The target is a glutaredoxin domain-containing protein, possibly one domain of it, with the sequence: MQQTVIVYTAPGCPDCAAVKQFLHERGIAFEERDISHPDVAQEAKTRYGVRIAPITVLGDAFFYGTFQDQRPKLDAALQK

The starting binder is a nanobody, numbered sequentially along its chain: QVQLQESGGGLVQAGGSLRLSCAASGRTEDIYYMGWFRQAPGTEREFVAAIGRRPGTTYYADSVKGRFTISIDKAKNTVYLQMNSLKPEDTAVYYCAAFIVSRDGWLDFYWGQGTQVTVSS

The two are predicted to dock like this:
């Protein structure tokens, strides 16, 4: 079973676009979930304790904040 | 508790330019990013361009890349959309949007009233 990759996004979110581009460049498929929908925002809060975008989920790990905040953590997680 | 006021819309011939402005007031320190969406009659509102407050990351819809430029004047809490090489297909009501992170980490959306852009052939 492939590792789950999810990106929680918001409409027009520049940092969300940067995260998605980062994943696309590395050939990593992901499911996108739009937190402008209340059910999705509640899901994000329930699962990860935050309701901001982007949130990047890699299996059991998750990362949030701007792309600048996430990039070094994503680099480290994907290197292994 | 953010108020948005758009200005700069109008009628322009194809190939022309317009500059839209969106001034934010109220609790502007909570703004996460700002942007522009547009809606033509009979269509859904579509994304145009957005800019983050830090580090100022920009994002554009494919249909406007190379023609539109978004920028921000943080001192005035004002976002601008420079629209060049306008096409009749750009005709729409343009809405400024601000995306706010609340104290509980909830992302809220605030919309302006919209400004009409009409591009004649």
């Amino acid at each position: 079973m492939q590792q789950t990759v999810i990106v929680y996004t918001a409409p027009g979110c520049p940092d969300c676009a940067a995260v998605k581009q980062f994943l696309h460049e590395r050939g990593i498929a992901f499911e996108e979930r739009d937190i402008s929908h209340p059910d999705v925002a509640q899901e994000a809060k329930t699962r990860y304790g935050v309701r901001i975008a982007p949130i990047t989920v890699l299996g059991d790990a998750f990362f949030y904040g701007t792309f600048q905040d996430q990039r070094p953590k994503l680099d480290a997680a994907l290197q292994k | 508790q953010v108020q948005l006021q758009e200005s700069g819309g109008g009628l322009v011939q194809a190939g022309g330019s317009l500059r839209l402005s969106c001034a934010a007031s109220g609790r502007t320190e909570d703004i996460y990013y700002m942007g522009w969406f547009r809606q033509a009659p009979g269509t859904e509102r579509e994304f145009v361009a957005a800019i983050g407050r830090r580090p100022g990351t920009t994002y554009y819809a494919d249909s406007v890349k190379g023609r539109f430029t978004i920028s921000i004047d943080k001192a005035k809490n004002t976002v601008y959309l420079q629209m060049n090489s306008l096409k009749p297909e750009d005709t729409a009501v343009y809405y400024c949007a601000a995306f706010i992170v609340s104290r509980d980490g909830w992302l809220d959306f605030y919309w302006g009233q919209g400004t009409q852009v009409t591009v004649s052939s």

All structures and outcomes described here are predicted by computation, and none has been measured.

The first variant carries serine in place of Gly52 in the binder's CDR2, and aspartate in place of Gly105 and asparagine in place of Trp106 in CDR3. Gly52 grazes target Pro14, Gly105 forms a backbone hydrogen bond with target Arg51, and Trp106 rests against that arginine. The substitutions are predicted to strengthen binding, and this variant becomes the running best. Ser52 brushes target Pro14 and Asp15, while Asp105 and Asn106 only skim Arg51. These light contacts do not explain the gain, although an acid may suit the arginine's positive charge.

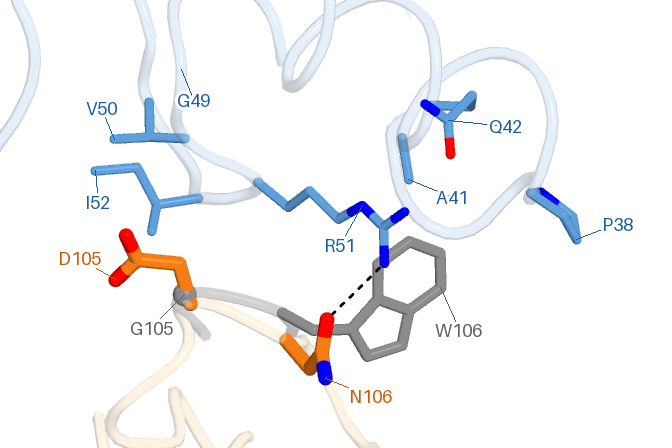
Aspartate in place of Gly105 and asparagine in place of Trp106 near target Val50, Arg51 and Ile52, with old side chains gray, new ones orange and target residues blue. Each close-up shows one of several predicted models, with close polar atoms joined by dashes; the text follows the consensus of the predictions, so the two can differ.

The next variant has asparagine in place of Tyr33, glycine in place of Asp105 and glutamine in place of Asn106. Tyr33, in CDR1, hydrogen-bonds to the backbone of target Pro11 and lies against Gly12, Cys13 and Pro14; the other two skim target Arg51. Predicted affinity is far lower than that of the running best. No reliable binding geometry emerges, plausibly because asparagine is too short to cover that loop as tyrosine does.

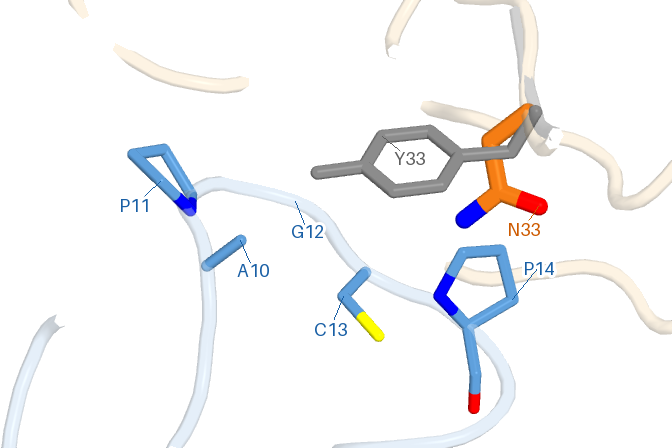
Asparagine in place of Tyr33, superimposed on the earlier pose, beside target Ala10 to Pro14.

Tyrosine in place of Pro55, arginine in place of Val101 and tyrosine in place of Leu107 follow. Pro55 and Val101 lightly touch target Gln68 and Ile52, respectively, and Leu107 sits against target Ile35 and Arg51. Modelled binding deteriorates sharply. The binder cannot be placed with confidence; the larger side chains may crowd the interface, and the new arginine may repel the target's.

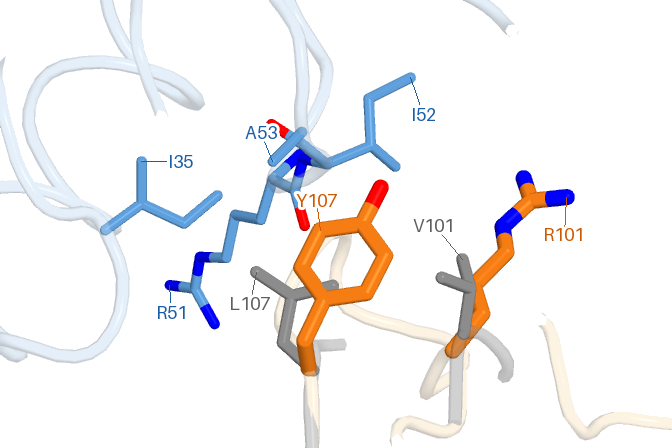
Tyrosine in place of Leu107 and arginine in place of Val101, overlaid on the earlier pose, near target Ile35, Arg51 and Ile52.

Another variant combines tryptophan in place of Arg53, leucine in place of Tyr59 and threonine in place of Ile100. Only Tyr59 has steady contacts, with target Gly12, Pro14 and Ala17. Predicted recognition of the target is better, making this the running best. Leu59 keeps those contacts, Trp53 and Thr100 make no lasting ones, and binder Arg54 gains a salt bridge with target Asp69. This small nonpolar patch apparently needs no aromatic ring, but no single substitution can be credited.

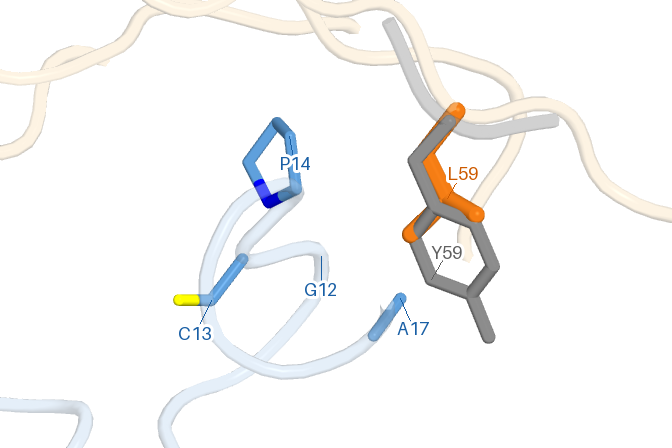
Leucine in place of Tyr59 beside target Gly12, Pro14 and Ala17.

Next come tyrosine in place of Ile51, valine in place of Thr57 and phenylalanine in place of Leu107. Ile51 grazes target Pro14, Thr57 packs against it, and Leu107 shares a backbone hydrogen bond with target Arg51. The computed verdict is a large loss. Contacts with Pro14 persist, and binder Ser52 moves closer to it, but Phe107 loses the hydrogen bond and only brushes target Ile35 and Arg51. A rigid ring may keep the two backbones apart.

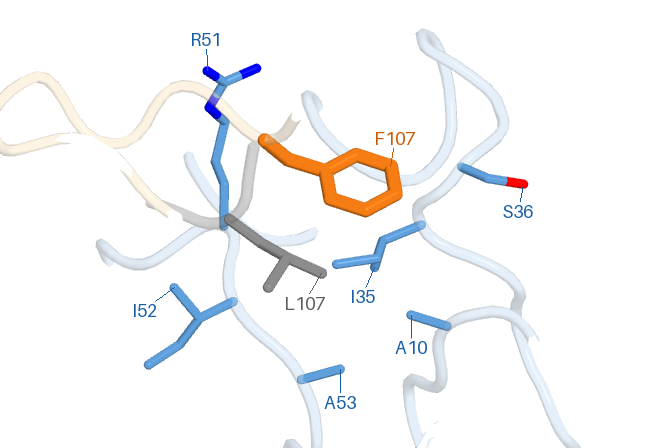
Phenylalanine in place of Leu107 near target Ala10, Ile35 and Arg51.

The following variant has tryptophan in place of Thr58, which makes no steady contact, and serine in place of Phe109, which rests on target Ala10 and Ser36. The pair is predicted to strengthen binding and is carried into the running best. Trp58 just reaches target Pro14, and Ser109 has no lasting contact. Elsewhere, binder Thr57 now packs against target Asp15, binder Phe99 against target Pro11, and binder Leu107 against target Ala10. Removing the phenyl ring may let neighboring residues settle closer, though Trp58 could also contribute.

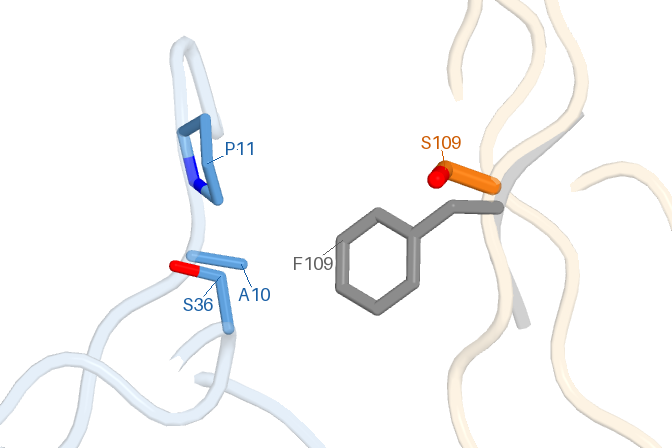
Serine in place of Phe109 near target Ala10, Pro11 and Ser36.

Histidine in place of Arg54, glycine in place of Trp58 and valine in place of Leu107 are then combined. Arg54 now only grazes target Thr66, and Trp58 grazes target Pro14. Leu107 contacts target Ala10 and Ile35 and hydrogen-bonds through its backbone to target Arg51. Expected affinity falls far below that of the running best. The complex has no dependable pose; valine, though hydrophobic, may lack leucine's reach.

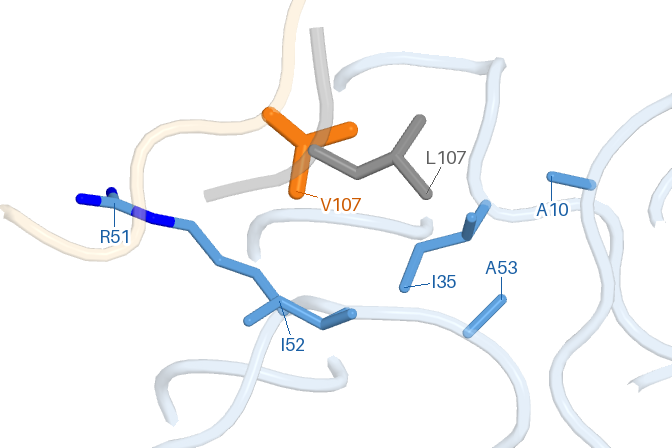
Valine in place of Leu107 near target Ala10, Ile35 and Arg51.

A further variant has serine in place of both Thr57 and Asn106. Thr57 lies against target Pro14 and Asp15 and hydrogen-bonds to the latter, while Asn106 now rests on target Arg51. Predicted binding deteriorates. Ser57 keeps the hydrogen bond and the Pro14 contact but no longer packs against Asp15, consistent with its missing methyl group. Ser106 only skims Arg51, and CDR3 loosens: Leu107 loses target Ala10 and part of its hydrogen bonding to Arg51, and binder Asp108 loses its salt bridge to that arginine.

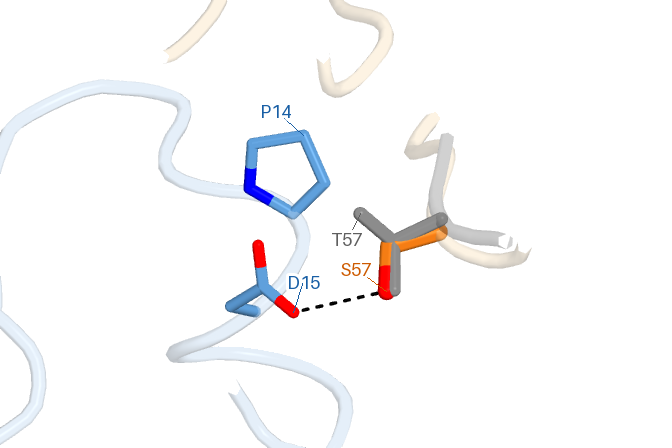
Serine in place of Thr57 beside target Pro14 and Asp15.

Valine in place of Ala50 is paired with valine in place of Ile51. Binder Ala50 sits against target Pro14, which binder Ile51 touches lightly. Modelled recognition is much poorer. No trustworthy pose is found, perhaps because the proline leaves little room at position 50 for more than a methyl group.

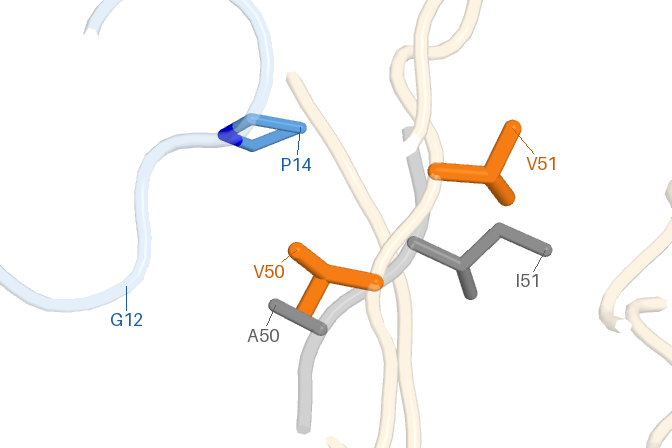
Valine in place of Ala50 and of Ile51 near target Gly12 and Pro14.

The next substitutions are tyrosine in place of Trp58, alanine in place of Asp105 and glutamine in place of Asn106. Trp58 grazes target Pro14, Asp105 now contacts target Val50 and bonds to the backbone of target Arg51, and Asn106 rests on that arginine. The predicted result is a large loss. The new residues keep these contacts, but Leu107 again loses target Ala10 and some bonding to Arg51, and the Asp108 salt bridge disappears. The cost therefore seems indirect, arising from how CDR3 sits.

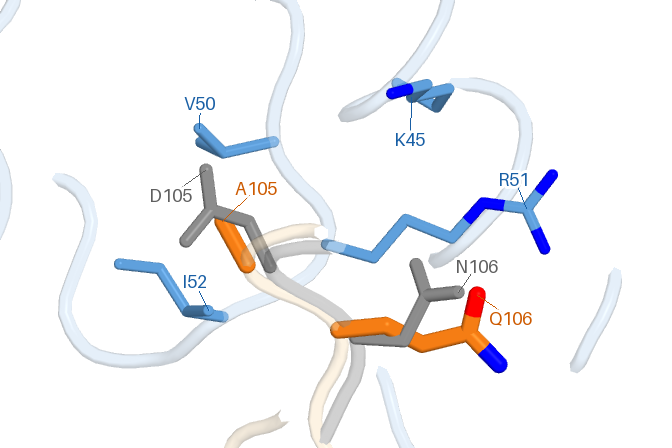
Alanine in place of Asp105 and glutamine in place of Asn106 near target Val50 and Arg51.

Phenylalanine in place of Tyr33 comes with tyrosine in place of Arg54 and aspartate in place of Thr57. The original residues contact target Pro11 to Pro14, Thr66, and Pro14 and Asp15, respectively. This combination is predicted to weaken binding greatly. Its pose is uncertain, but phenylalanine lacks the hydroxyl that probably bonds to Pro11, and Asp57 would bring a like charge beside target Asp15.

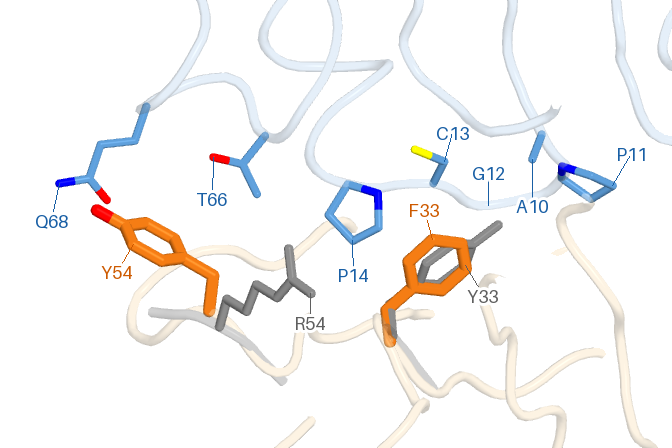
Phenylalanine in place of Tyr33 and tyrosine in place of Arg54, superimposed on the earlier pose, near target Pro11, Pro14 and Thr66.

Another variant has glycine in place of Ser52, tyrosine in place of Arg54 and arginine in place of Leu107. Ser52 brushes target Pro14 and Asp15, Arg54 brushes target Thr66, and Leu107 engages target Ala10, Ile35 and Arg51. Computed affinity is far below that of the running best. No convincing complex forms; Arg107 would plausibly put a positive charge on a nonpolar patch next to the target's own arginine.

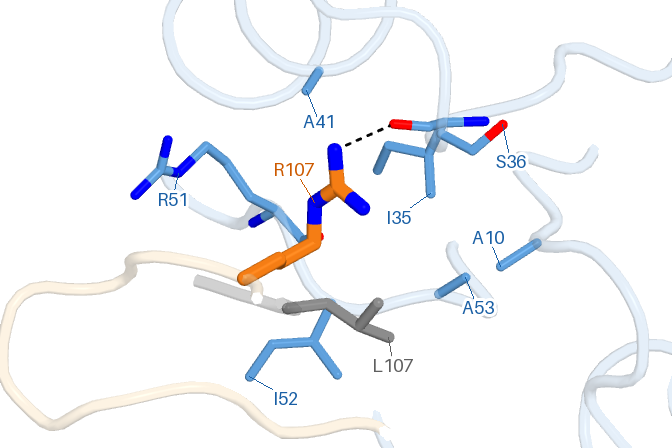
Arginine in place of Leu107 near target Ala10, Ile35 and Arg51.

Phenylalanine in place of Tyr33 is then combined with arginine in place of Ser52 and glycine in place of Leu107. Tyr33 covers target Pro11 to Pro14, Ser52 skims target Pro14 and Asp15, and Leu107 spans target Ala10, Ile35 and Arg51. Predicted binding deteriorates severely. The binder's position is unresolved, and losing either the tyrosine hydroxyl or the leucine side chain could be responsible, as could the bulk of Arg52.

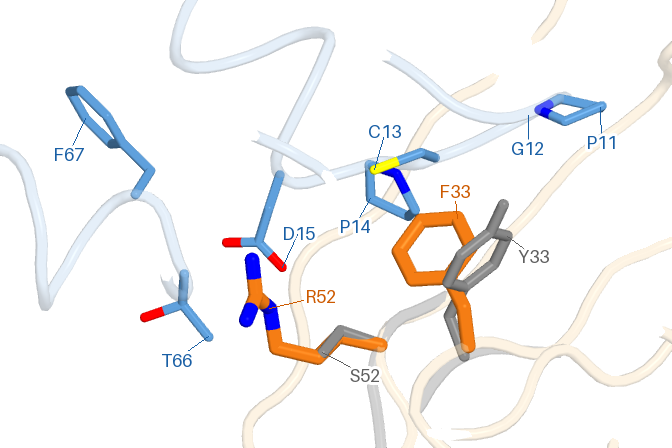
Phenylalanine in place of Tyr33 and arginine in place of Ser52, overlaid on the earlier pose, near target Pro11 to Asp15.

Alanine in place of Tyr33 and glutamine in place of Asn106 alter residues that rest on the target's Pro11 to Pro14 stretch and its Arg51, respectively. Recognition is expected to be much poorer. There is no reliable pose. Alanine would leave the stretch largely uncovered, although Gln106 has also accompanied earlier losses.

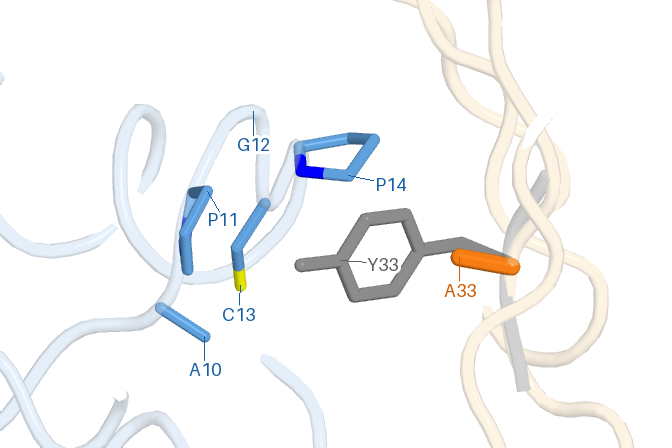
Alanine in place of Tyr33, set on the earlier pose, beside target Ala10 to Pro14.

Asparagine in place of Tyr33 returns with glutamine in place of Arg54 and threonine in place of Val101. Tyr33 bonds to target Pro11, while the others graze target Thr66 and Ile52, respectively. The modelled verdict is a heavy loss. Again no pose is secure, and since the accompanying substitutions differ from before, suspicion falls on the missing tyrosine.

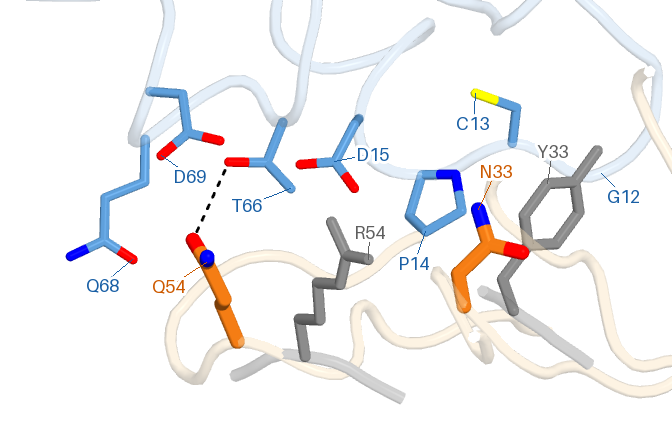
Asparagine in place of Tyr33 and glutamine in place of Arg54 near target Gly12 to Asp15 and Thr66.

Leucine in place of Tyr33 and methionine in place of Asp108 affect the binder's hydrogen bond to target Pro11 and its salt bridge to target Arg51. They are predicted to weaken binding markedly. The complex cannot be modelled confidently, perhaps because neither nonpolar side chain can supply the polar interaction it replaces.

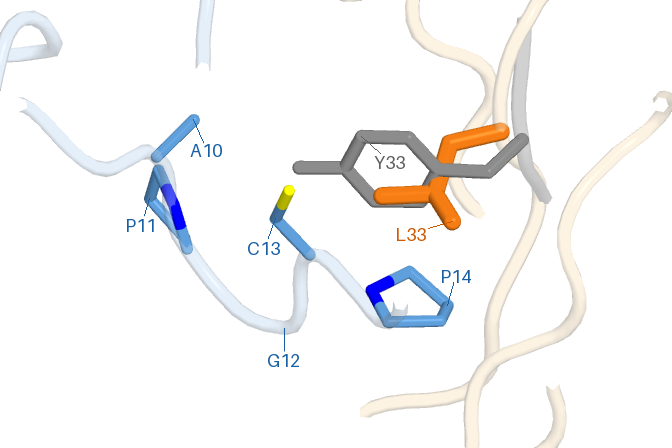
Leucine in place of Tyr33, superimposed on the earlier pose, beside target Ala10 to Pro14.

The next variant carries threonine in place of Trp58, glycine in place of Asp105 and aspartate in place of Asn106. The originals touch target Pro14, Val50 and Arg51, and Arg51, respectively. Predicted affinity is lower than that of the running best. Thr58 still grazes Pro14, Gly105 keeps its backbone bond but loses Val50, and Asp106 forms salt bridges with target Lys45 and Arg51. However, binder Thr57 no longer packs against target Asp15, binder Phe99 leaves target Pro11, and Leu107 loses some bonding to Arg51. The new charge pairs apparently fail to offset a looser fit.

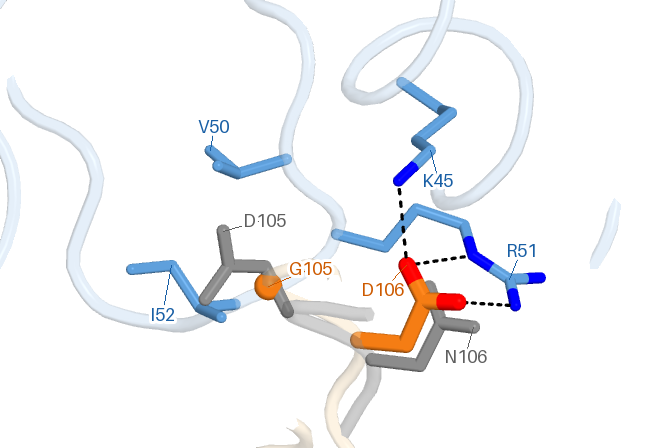
Aspartate in place of Asn106 and glycine in place of Asp105 near target Lys45, Val50 and Arg51.

Tryptophan in place of Tyr33, aspartate in place of Ala50 and valine in place of Thr57 all change residues that contact target Pro14; Tyr33 and Thr57 also hydrogen-bond to target Pro11 and Asp15, respectively. Computed binding deteriorates steeply. No credible pose results. Tryptophan may be the wrong shape, aspartate would press a charge against proline, and valine has no hydroxyl to offer Asp15.

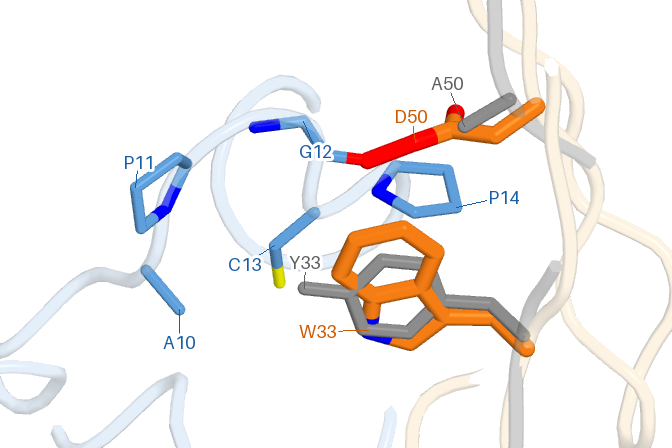
Tryptophan in place of Tyr33 and aspartate in place of Ala50 near target Pro11 to Pro14.

Proline in place of Arg54 accompanies phenylalanine in place of Leu59 and aspartate in place of Asn106. Arg54 grazes target Thr66, Leu59 covers target Gly12, Pro14 and Ala17, and Asn106 rests on target Arg51. Predicted recognition is much poorer. Pro54 and Asp106 make no steady contact, and Phe59 loses Gly12. Binder Tyr32 and Tyr33 gain packing against target Ile52 and Pro11, but Asp105 releases target Val50 and Arg51, and Leu107 leaves target Ala10. The binder seems to shift at the expense of CDR3, and aspartate at 106 evidently does not guarantee a salt bridge.

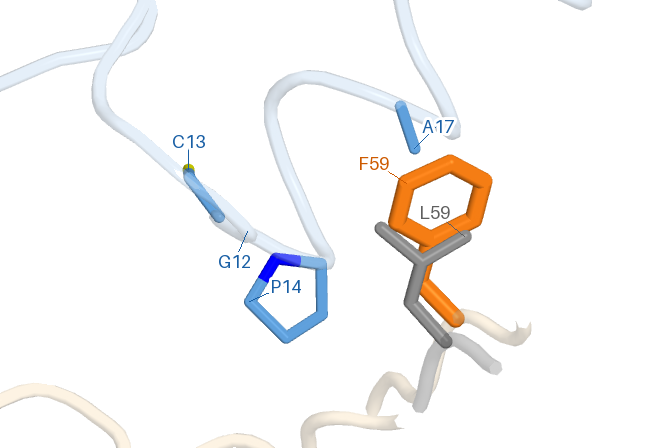
Phenylalanine in place of Leu59 beside target Gly12, Pro14 and Ala17.

The best design overall retains Ser52, Trp53, Trp58, Leu59, Thr100, Asp105, Asn106 and Ser109. It is predicted to bind far better than the starting nanobody, with moderate confidence in the modelled interface.

Its sequence is: QVQLQESGGGLVQAGGSLRLSCAASGRTEDIYYMGWFRQAPGTEREFVAAISWRPGTWLYADSVKGRFTISIDKAKNTVYLQMNSLKPEDTAVYYCAAFTVSRDDNLDSYWGQGTQVTVSS

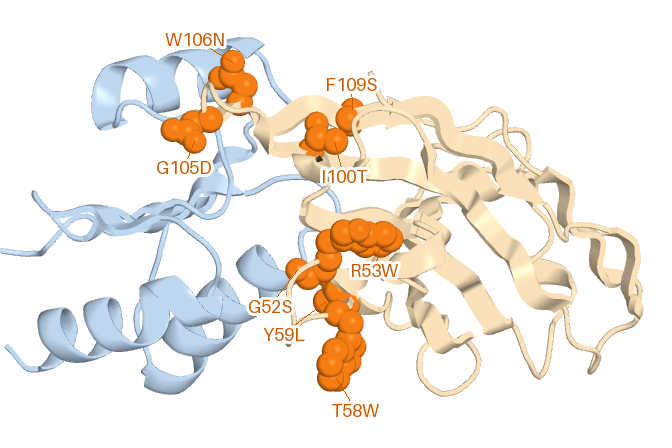
The final complex, with the target pale blue, the binder pale orange and side chains that differ from the start shown as orange spheres.

The predictions favor a binder that holds two parts of this target, although no substitution was examined alone. The first runs from target Pro11 to Ala17. Here the binder needs tyrosine at 33, whose ring and hydroxyl appear to supply both packing and a backbone hydrogen bond; every variant replacing it fares far worse. A small residue at 50 and leucine at 59 suit target Pro14, and threonine at 57 both packs and bonds to target Asp15. Binder Phe37 and Phe99 cover target Pro11, binder Phe47 covers target Gly12, and binder Tyr32 adds a bond to the backbone of target Ala53.

The second part centers on target Arg51. The favored CDR3 has Asp105 and Leu107 bonding to it through their backbones, Asn106 resting against it and Asp108 pairing with its charge. Leucine at 107 also fits target Ala10 and Ile35, and a small residue at 109 may give it room. The predictions argue against smaller, aromatic or positively charged residues at 107, against bulk or charge at 50, and against new salt bridges that come at the cost of close packing elsewhere.